Mutational analysis of an antibody Fv designed against thioredoxin

The target was thiol reductase thioredoxin, with the sequence: MSKFGELIDAKVPVLIDFFTEWNEPSVAMNEVIRDVAAALGDKARVIKIDVEKNRELADALRVKGLPTLMIYKAGQMVWRQSGELDANTLITLVQEQA

The starting Fv, numbered sequentially along each of VH and VL, was: VH: QVQLQESGPGLVKPSETLSLTCTVSGFSISNYGLHWVRQAPGKGLEWLGVILSLGLTLYNTPFTSRLTISVDTSKNQFSLKLSSVTAADTAVYYCARSRSLELDHWGQGTLVTVSS VL: EIVLTQSPDFQSVTPKEKVTITCRASQSVGDLLHWYQQKPDQSPKLLIKHVDTLESGIPSRFSGSGSGTDFTLTINSLEAEDAATYYCQQSVKHPYTFGQGTKLEIK

In silico complex, binder last:
Amino acid sequence: MSKFGELIDAKVPVLIDFFTEWNEPSVAMNEVIRDVAAALGDKARVIKIDVEKNRELADALRVKGLPTLMIYKAGQMVWRQSGELDANTLITLVQEQA
Amino acid sequence: QVQLQESGPGLVKPSETLSLTCTVSGFSISNYGLHWVRQAPGKGLEWLGVILSLGLTLYNTPFTSRLTISVDTSKNQFSLKLSSVTAADTAVYYCARSRSLELDHWGQGTLVTVSS
Amino acid sequence: EIVLTQSPDFQSVTPKEKVTITCRASQSVGDLLHWYQQKPDQSPKLLIKHVDTLESGIPSRFSGSGSGTDFTLTINSLEAEDAATYYCQQSVKHPYTFGQGTKLEIK
């Protein structure tokens, strides 16, 4: 089982933020992701993945626009979208997967 | 088969509290966003708020001081309370559910009239 | 909040014609844009989710397109039962909002 496979194989929803540090929309998402993690606590796993440090993974998942947000449940991708979202929308979406 | 059905009084006096219940069947209430939407006669749709599986509620800004959405999982129900109503709150009230942020199933709607 | 402006407000159409309804957002909504149909005295019904994905049970004459701020609902061969009011709705940012509606009538 790959390292990524282990990350998404969780009993709670897994939210992933694919980002780069120089991309302004990705940087804007930092506060949003922090707020989502605080609101959800242990009811979700929240992960940030730097695309430049994980190029092969990002290519395999066809991550093109940044930020790219994904939600996994039981090892399966159940939602993805490129671009920014506000914290309340992400909380809503992740909890709908609970 | 997924169903949602609104129930409650059709007439409420000004300044009192509007109280509605949505009874659901065909799905686990804890796996969806549970919304209230209203429509004044001859007007468009207005999103009021949502209650989520962990009990978090999110309300449309004009309603934050007057609106309470709650859930009773043992009865497969969620409810709306809107305090201090006026004639402007006269509308058809719909309950609806979401999974990927779209409202994929709606109740039939119930008309609530605010009148003396 | 994000304002959705539909065009036209009202349209009288002939059966079998192609009908186009537009929805313009005051800021980008990405692809979190949905379309609902509401027939007279009925509740709204989801037609299209996420811009272009047809909900189960919706006839293939309905389609959606667009991105960012400009979106279109198309009915390729209008049928009499399509007389209704159509609403777009965004779910990118709280509070979620609807367009003002487009009413279609059959000539």

Every structure and every effect on binding described here came from computation, not from experiment.

The first round combined VH L56I, VH R99K and VL V92Y, and the predicted effect on binding was favorable. In CDR-L3, VL Tyr92 kept the valine's packing against target Leu85 and its backbone hydrogen bond to target Thr89, and added a bond to the backbone of target Glu84. In CDR-H3, VH Arg99 had lain near the similarly charged target Lys73. Lysine avoided that encounter and packed against target Glu96 while still bonding to its backbone. VH Ile56 remained peripheral in CDR-H2, although nearby VH Leu54 gained contact with target Leu40. Reduced repulsion and the added bond were both plausible contributors, but no mutation was tested alone. All three were carried forward in the incumbent, the best design so far.

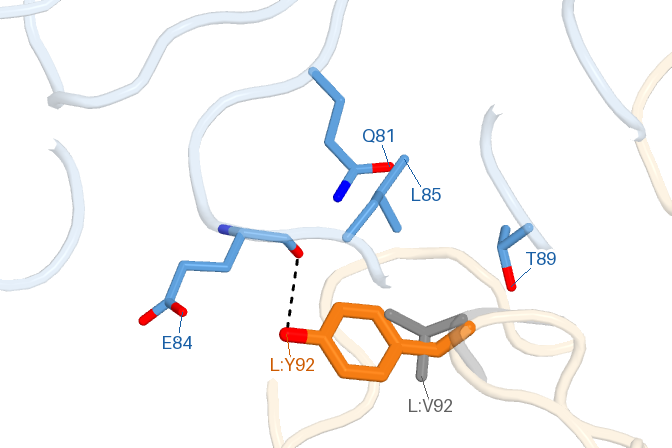
VL V92Y is shown with the old side chain in gray, the new one in orange, and target Gln81, Glu84, Leu85 and Thr89 in blue. Dashes in these pictures mark polar contacts in a single prediction; some don't hold up in repeat predictions, and the text doesn't count them.

With VH L54T and VH L58N on the binder in the second round, predicted binding fell relative to the incumbent. VH Leu54 had rested against target Leu40, Lys43 and Gln95 and made a backbone hydrogen bond to the last of these. The shorter threonine retained only target Lys43, and neighboring VH Ser53 also lost its bonding to target Gln95. VH Asn58 packed against target Asn88 as leucine had. Despite some contacts gained elsewhere, the loosened hold of CDR-H2 probably explained the decline, and neither mutation was kept.

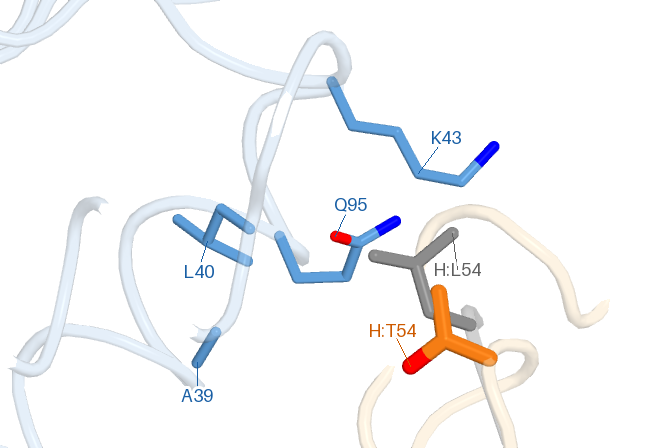
VH L54T is shown beside target Ala39, Leu40, Lys43 and Gln95.

Under VH S100N and VL D31N, in the third round, modeled binding to the target was far better. VH Ser100 had offered only a backbone hydrogen bond to target Glu96. Asparagine preserved it, bonded to target Gln97 and packed against target Trp79, a strand residue that VH Leu101 now reached as well. The longer amide side chain seemed well suited to a site between an aromatic ring and a polar partner. VL position 31, in CDR-L1, made no stable contact in either form, which suggested, without proving, that the VH mutation mattered more. Both entered the incumbent.

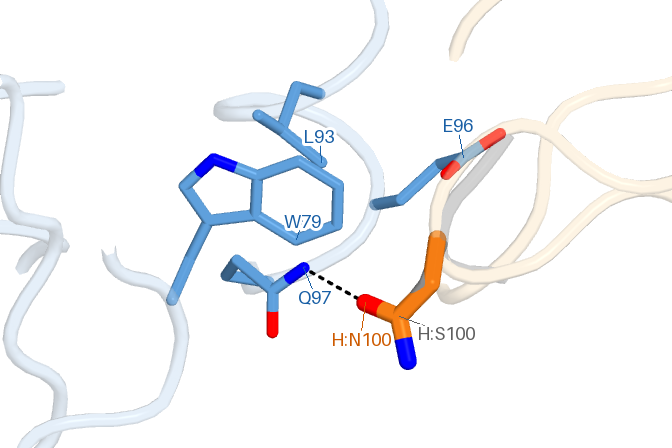
VH S100N is shown among target Trp79, Leu93, Glu96 and Gln97.

After the fourth round's VH G33D, VL L32I and VL H94N, expected affinity was greatly reduced. The variant could not be placed reliably on the target, so only the former contacts offered clues. VL His94 had hydrogen bonded to target Asp86 and Thr92 and packed against target Asn88 and Thr89, while VL Leu32 had lain against target Trp79. VH Gly33, in CDR-H1, had grazed target Glu96, where an aspartate would bring both bulk and a repelling charge. Any of the three might have been responsible, and all were discarded.

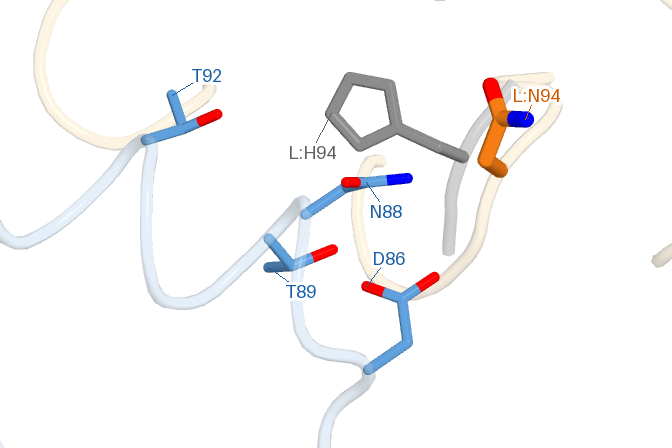
VL H94N is shown with target Asp86, Asn88, Thr89 and Thr92.

When the binder took on VH G33L, VL S91A and VL Y92F in the fifth round, the computed result was a large loss of binding. Again no dependable complex emerged. Leucine at VH position 33 may have crowded target Glu96, a lack of room that would also fit the aspartate result. However, VL Phe92 lacked the hydroxyl that presumably bonded to target Glu84, and VL Ala91 removed another hydroxyl near target Thr89. These causes could not be separated, and the incumbent stood.

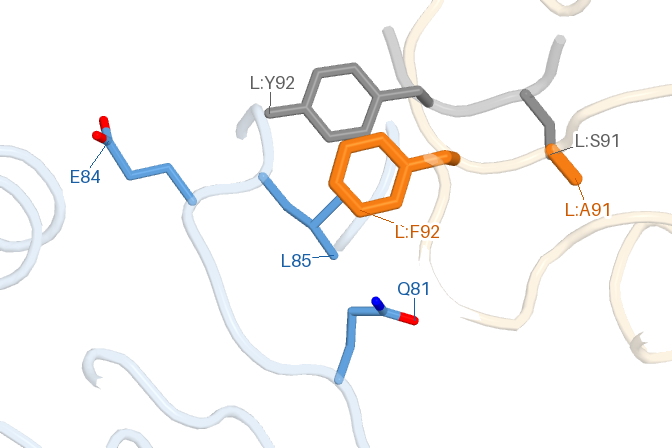
VL Y92F and VL S91A are shown with target Gln81, Glu84 and Leu85.

For the VH L101T variant of the sixth round, the interface was predicted to bind far worse. VH Leu101 had packed against target Trp79 and the helical target residues Thr89, Thr92 and Leu93, with its backbone bonded to target Glu96. The threonine variant had no well-defined binding geometry. Being shorter, polar and branched near the backbone, threonine probably could not cover the largely nonpolar surface between strand and helix. Since this mutation was made alone, it tied the loss to this position, and leucine was retained.

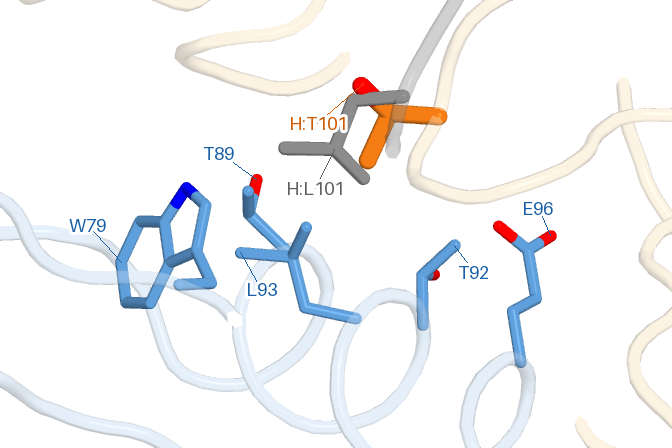
VH L101T is shown among target Trp79, Thr89, Thr92, Leu93 and Glu96.

The seventh round brought together VH L58A, VH N100S and VH L101S, whose modeled effect on binding was strongly unfavorable. Each shortened a side chain that had touched the target: VH Leu58 at target Asn88, VH Asn100 at target Trp79 and Gln97, and VH Leu101 between strand and helix. The new contacts could not be established with confidence. The result agreed with a need for nonpolar bulk at VH position 101, although the other mutations may have contributed. None was adopted.

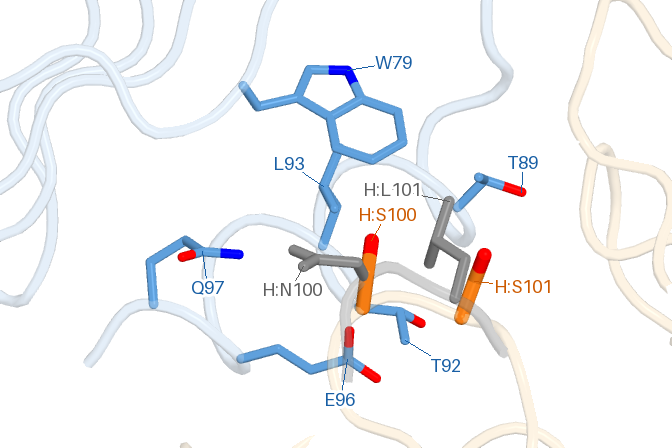
VH L101S and VH N100S, laid onto the earlier design's pose, are shown with target Trp79, Thr89, Thr92, Leu93, Glu96 and Gln97.

With VH K99S and VH N100S on the binder in the eighth round, computed binding dropped far below that of the incumbent. VH Ser99 only brushed target Glu96 and Gln97, whereas lysine had packed against the glutamate and bonded to its backbone. VH Ser100 kept its backbone bond but gave up target Trp79 and Gln97. VH Leu101, VL Leu32 and VL His50 all lost the tryptophan too, suggesting that the longer CDR-H3 side chains helped seat both chains against it. The pair was rejected.

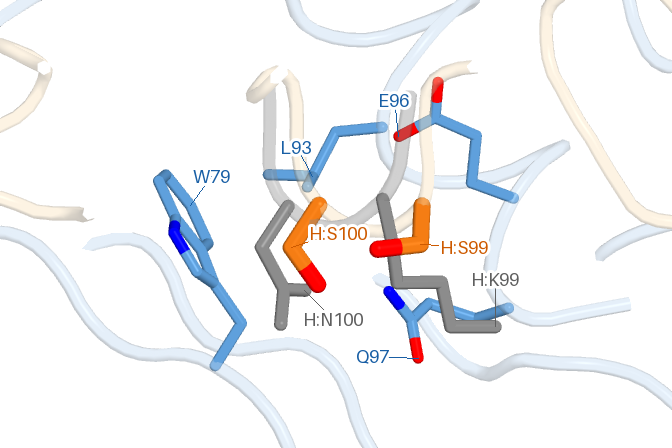
VH N100S and VH K99S are shown with target Trp79, Leu93, Glu96 and Gln97.

Under VH I56Y, in the ninth round, predicted binding was essentially unaffected. Isoleucine had made only glancing contact with target Ala39, Leu40 and Ile91, whereas tyrosine packed against target Ile91 and hydrogen bonded to target Asn88. VH Ser53 also gained a bond to the backbone of target Gln95. Against this, VH Lys99 lost its packing with target Glu96, and VL His94 its contacts with target Asp86 and Thr89. Gains and losses apparently canceled, and isoleucine stayed.

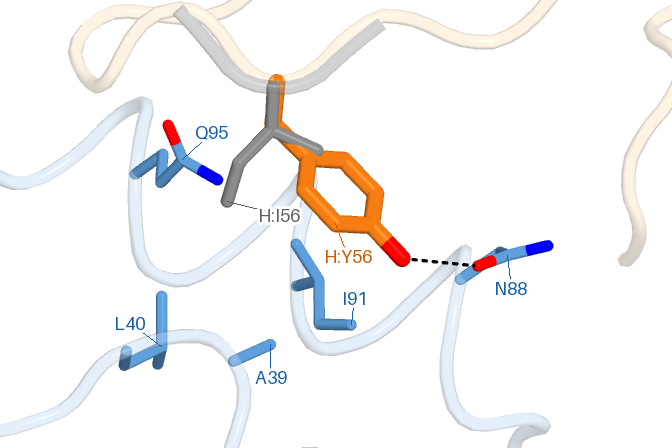
VH I56Y is shown beside target Ala39, Leu40, Asn88, Ile91 and Gln95.

After VH S98Y, in the tenth round, expected affinity was sharply reduced. VH Ser98 had hydrogen bonded to target Glu96, the helical residue around which much of CDR-H3 gathered. No reliable placement was found for the variant. Tyrosine also carries a hydroxyl, but at the far end of a large ring, so it probably could not reproduce that bond without pushing the loop away. Serine was kept.

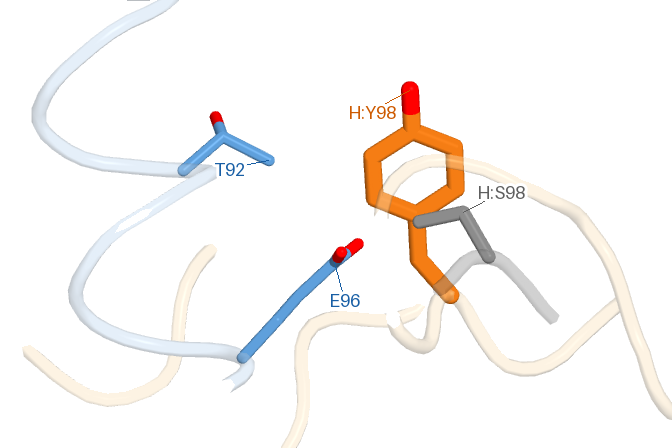
VH S98Y is shown with target Thr92 and Glu96.

When the binder took on VH N31G in the eleventh round, the result was an improvement in predicted binding. This CDR-H1 residue had lightly touched target Glu96 and Ala98. Glycine added only a faint contact with target Gln95, while VL His94 lost its packing against target Thr89. The contacts did not explain the gain, although glycine's backbone freedom may have eased the fit of the loop. The mutation joined the incumbent.

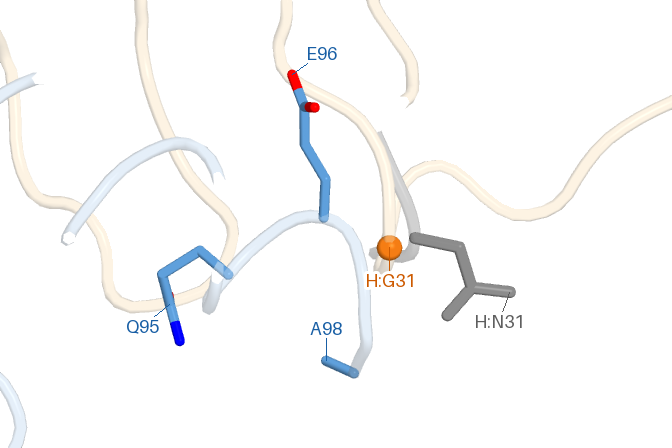
VH N31G is shown near target Gln95, Glu96 and Ala98.

For the twelfth round's variant, carrying VH G31Y and VH N100V, the modeled interface bound far worse. VH Tyr31 gained packing against target Ala98, but VH Val100, lacking an amide, lost the bond to target Gln97. It also lost contact with target Trp79, as did VH Leu101 and VL Leu32. The resemblance to the eighth round pointed to removal of the asparagine, though a cost from replacing the glycine could not be excluded. Neither mutation was retained.

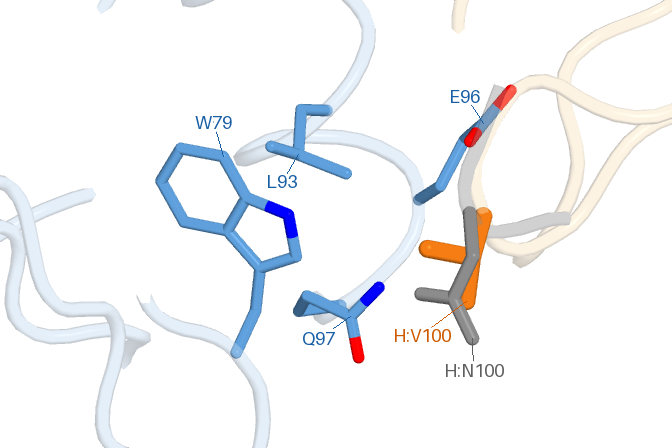
VH N100V is shown among target Trp79, Leu93, Glu96 and Gln97.

The thirteenth round tested VH K99T alone, and its computed effect on binding was unfavorable. Threonine scarcely reached target Glu96 and did not keep the lysine's hydrogen bond to that residue's backbone. VH Leu101 also lost its packing against target Trp79. As with serine earlier, a short hydroxyl side chain seemed unable to replace a long, flexible hydrogen bond donor, and lysine remained.

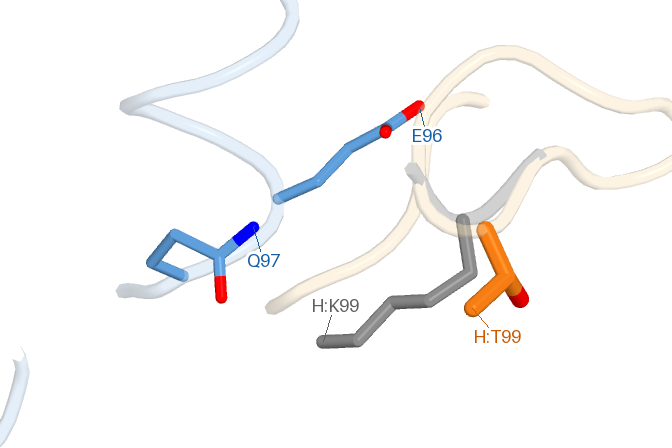
VH K99T is shown with target Glu96 and Gln97.

With VH L58Y, VH L103F and VL Y92V on the binder in the fourteenth round, predicted binding was about level with the incumbent. VH Tyr58 packed against target Asn88 as leucine had, and VH position 103, in CDR-H3, made no persistent contact before or after. Returning VL position 92 to valine preserved the backbone bond to target Thr89 but gave up the contacts with target Glu84 and Leu85. The mutations could have been individually neutral or mutually offsetting, and the incumbent was unchanged.

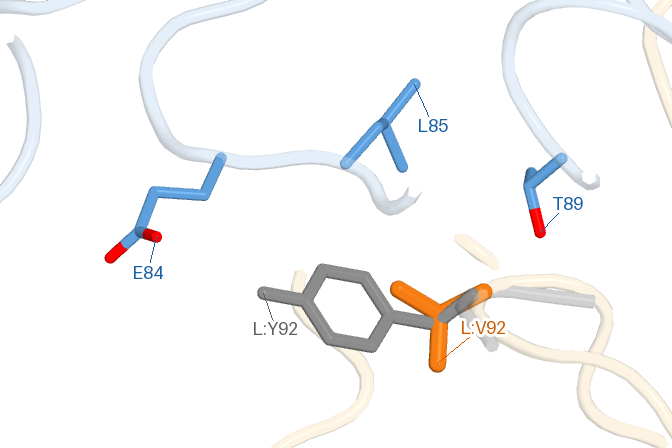
VL Y92V is shown beside target Glu84, Leu85 and Thr89.

Under VL K93H, in the fifteenth round, modeled binding was worse. The CDR-L3 lysine had only skirted target Asp86 and Thr89, whereas histidine both packed against the aspartate and hydrogen bonded to it. Across the interface, however, VH Asn100 lost its packing against target Trp79. That loss, or the removal of a full positive charge near an acidic target loop, may have outweighed the local gain. Lysine was kept.

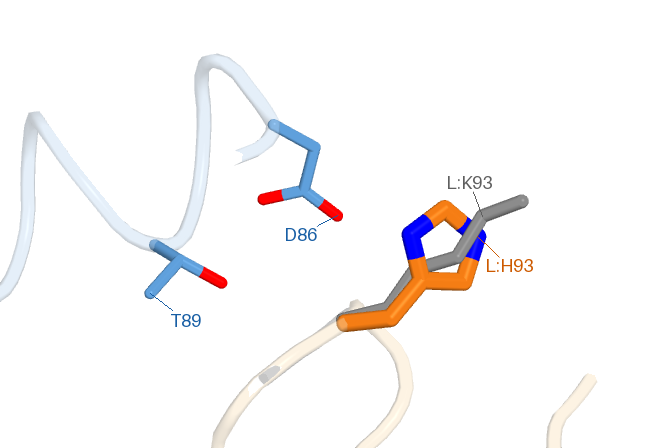
VL K93H is shown with target Asp86 and Thr89.

After VH L58Y alone, in the sixteenth round, expected affinity improved. Tyrosine maintained the leucine's packing against target Asn88 and added a hydrogen bond to it, its ring and hydroxyl apparently suiting that polar helical residue. The bond had been absent in the fourteenth round, and the comparison suggested that VH L103F, VL Y92V or both had masked the benefit there. The mutation was adopted.

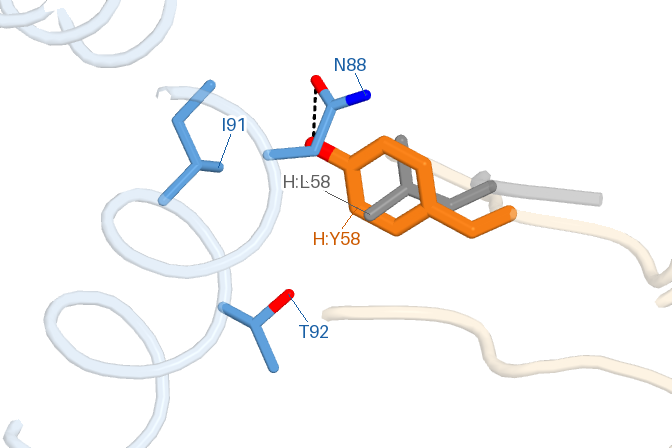
VH L58Y is shown beside target Asn88, Ile91 and Thr92.

The best design overall therefore carried VH N31G, L56I, L58Y, R99K and S100N together with VL D31N and V92Y. Its interface was modeled with confidence, and it was predicted to bind far better than the starting Fv.

Its sequence was: VH: QVQLQESGPGLVKPSETLSLTCTVSGFSISGYGLHWVRQAPGKGLEWLGVILSLGITYYNTPFTSRLTISVDTSKNQFSLKLSSVTAADTAVYYCARSKNLELDHWGQGTLVTVSS VL: EIVLTQSPDFQSVTPKEKVTITCRASQSVGNLLHWYQQKPDQSPKLLIKHVDTLESGIPSRFSGSGSGTDFTLTINSLEAEDAATYYCQQSYKHPYTFGQGTKLEIK

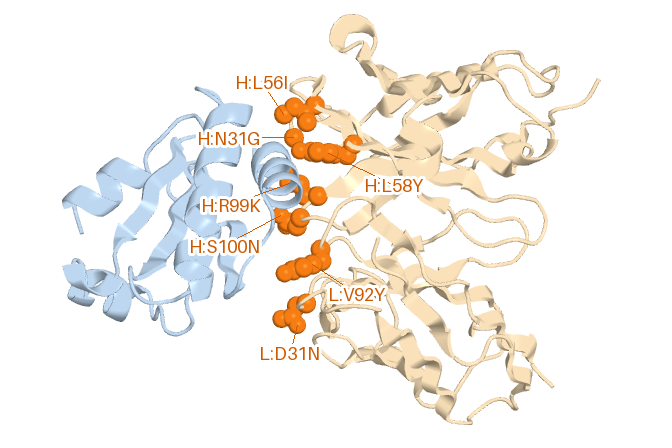
The whole final complex is shown with the target in pale blue, the binder in pale orange and the side chains that differ from the start as orange spheres.

Taken together, the predictions favored a binder that held the target helix from Asn88 to Gln97 while covering target Trp79. In CDR-H3 this meant a small serine at VH 98 and a long lysine at VH 99 for target Glu96, an asparagine at VH 100 between target Trp79 and Gln97, and a hydrophobic leucine at VH 101 against the helix. Around that core, they favored leucine at VH 54 beside target Gln95, tyrosine at VH 58 for target Asn88, glycine at VH 31 and lysine at VL 93. Tyrosine at VL 92 and histidine at VL 94 engaged the helix and the loop before it, though both were varied only in combination. The changes to avoid were shortening VH 99 to 101, adding bulk at VH 98 or, less certainly, VH 33, and gaining a peripheral contact at the expense of the packing between VH Asn100 and target Trp79.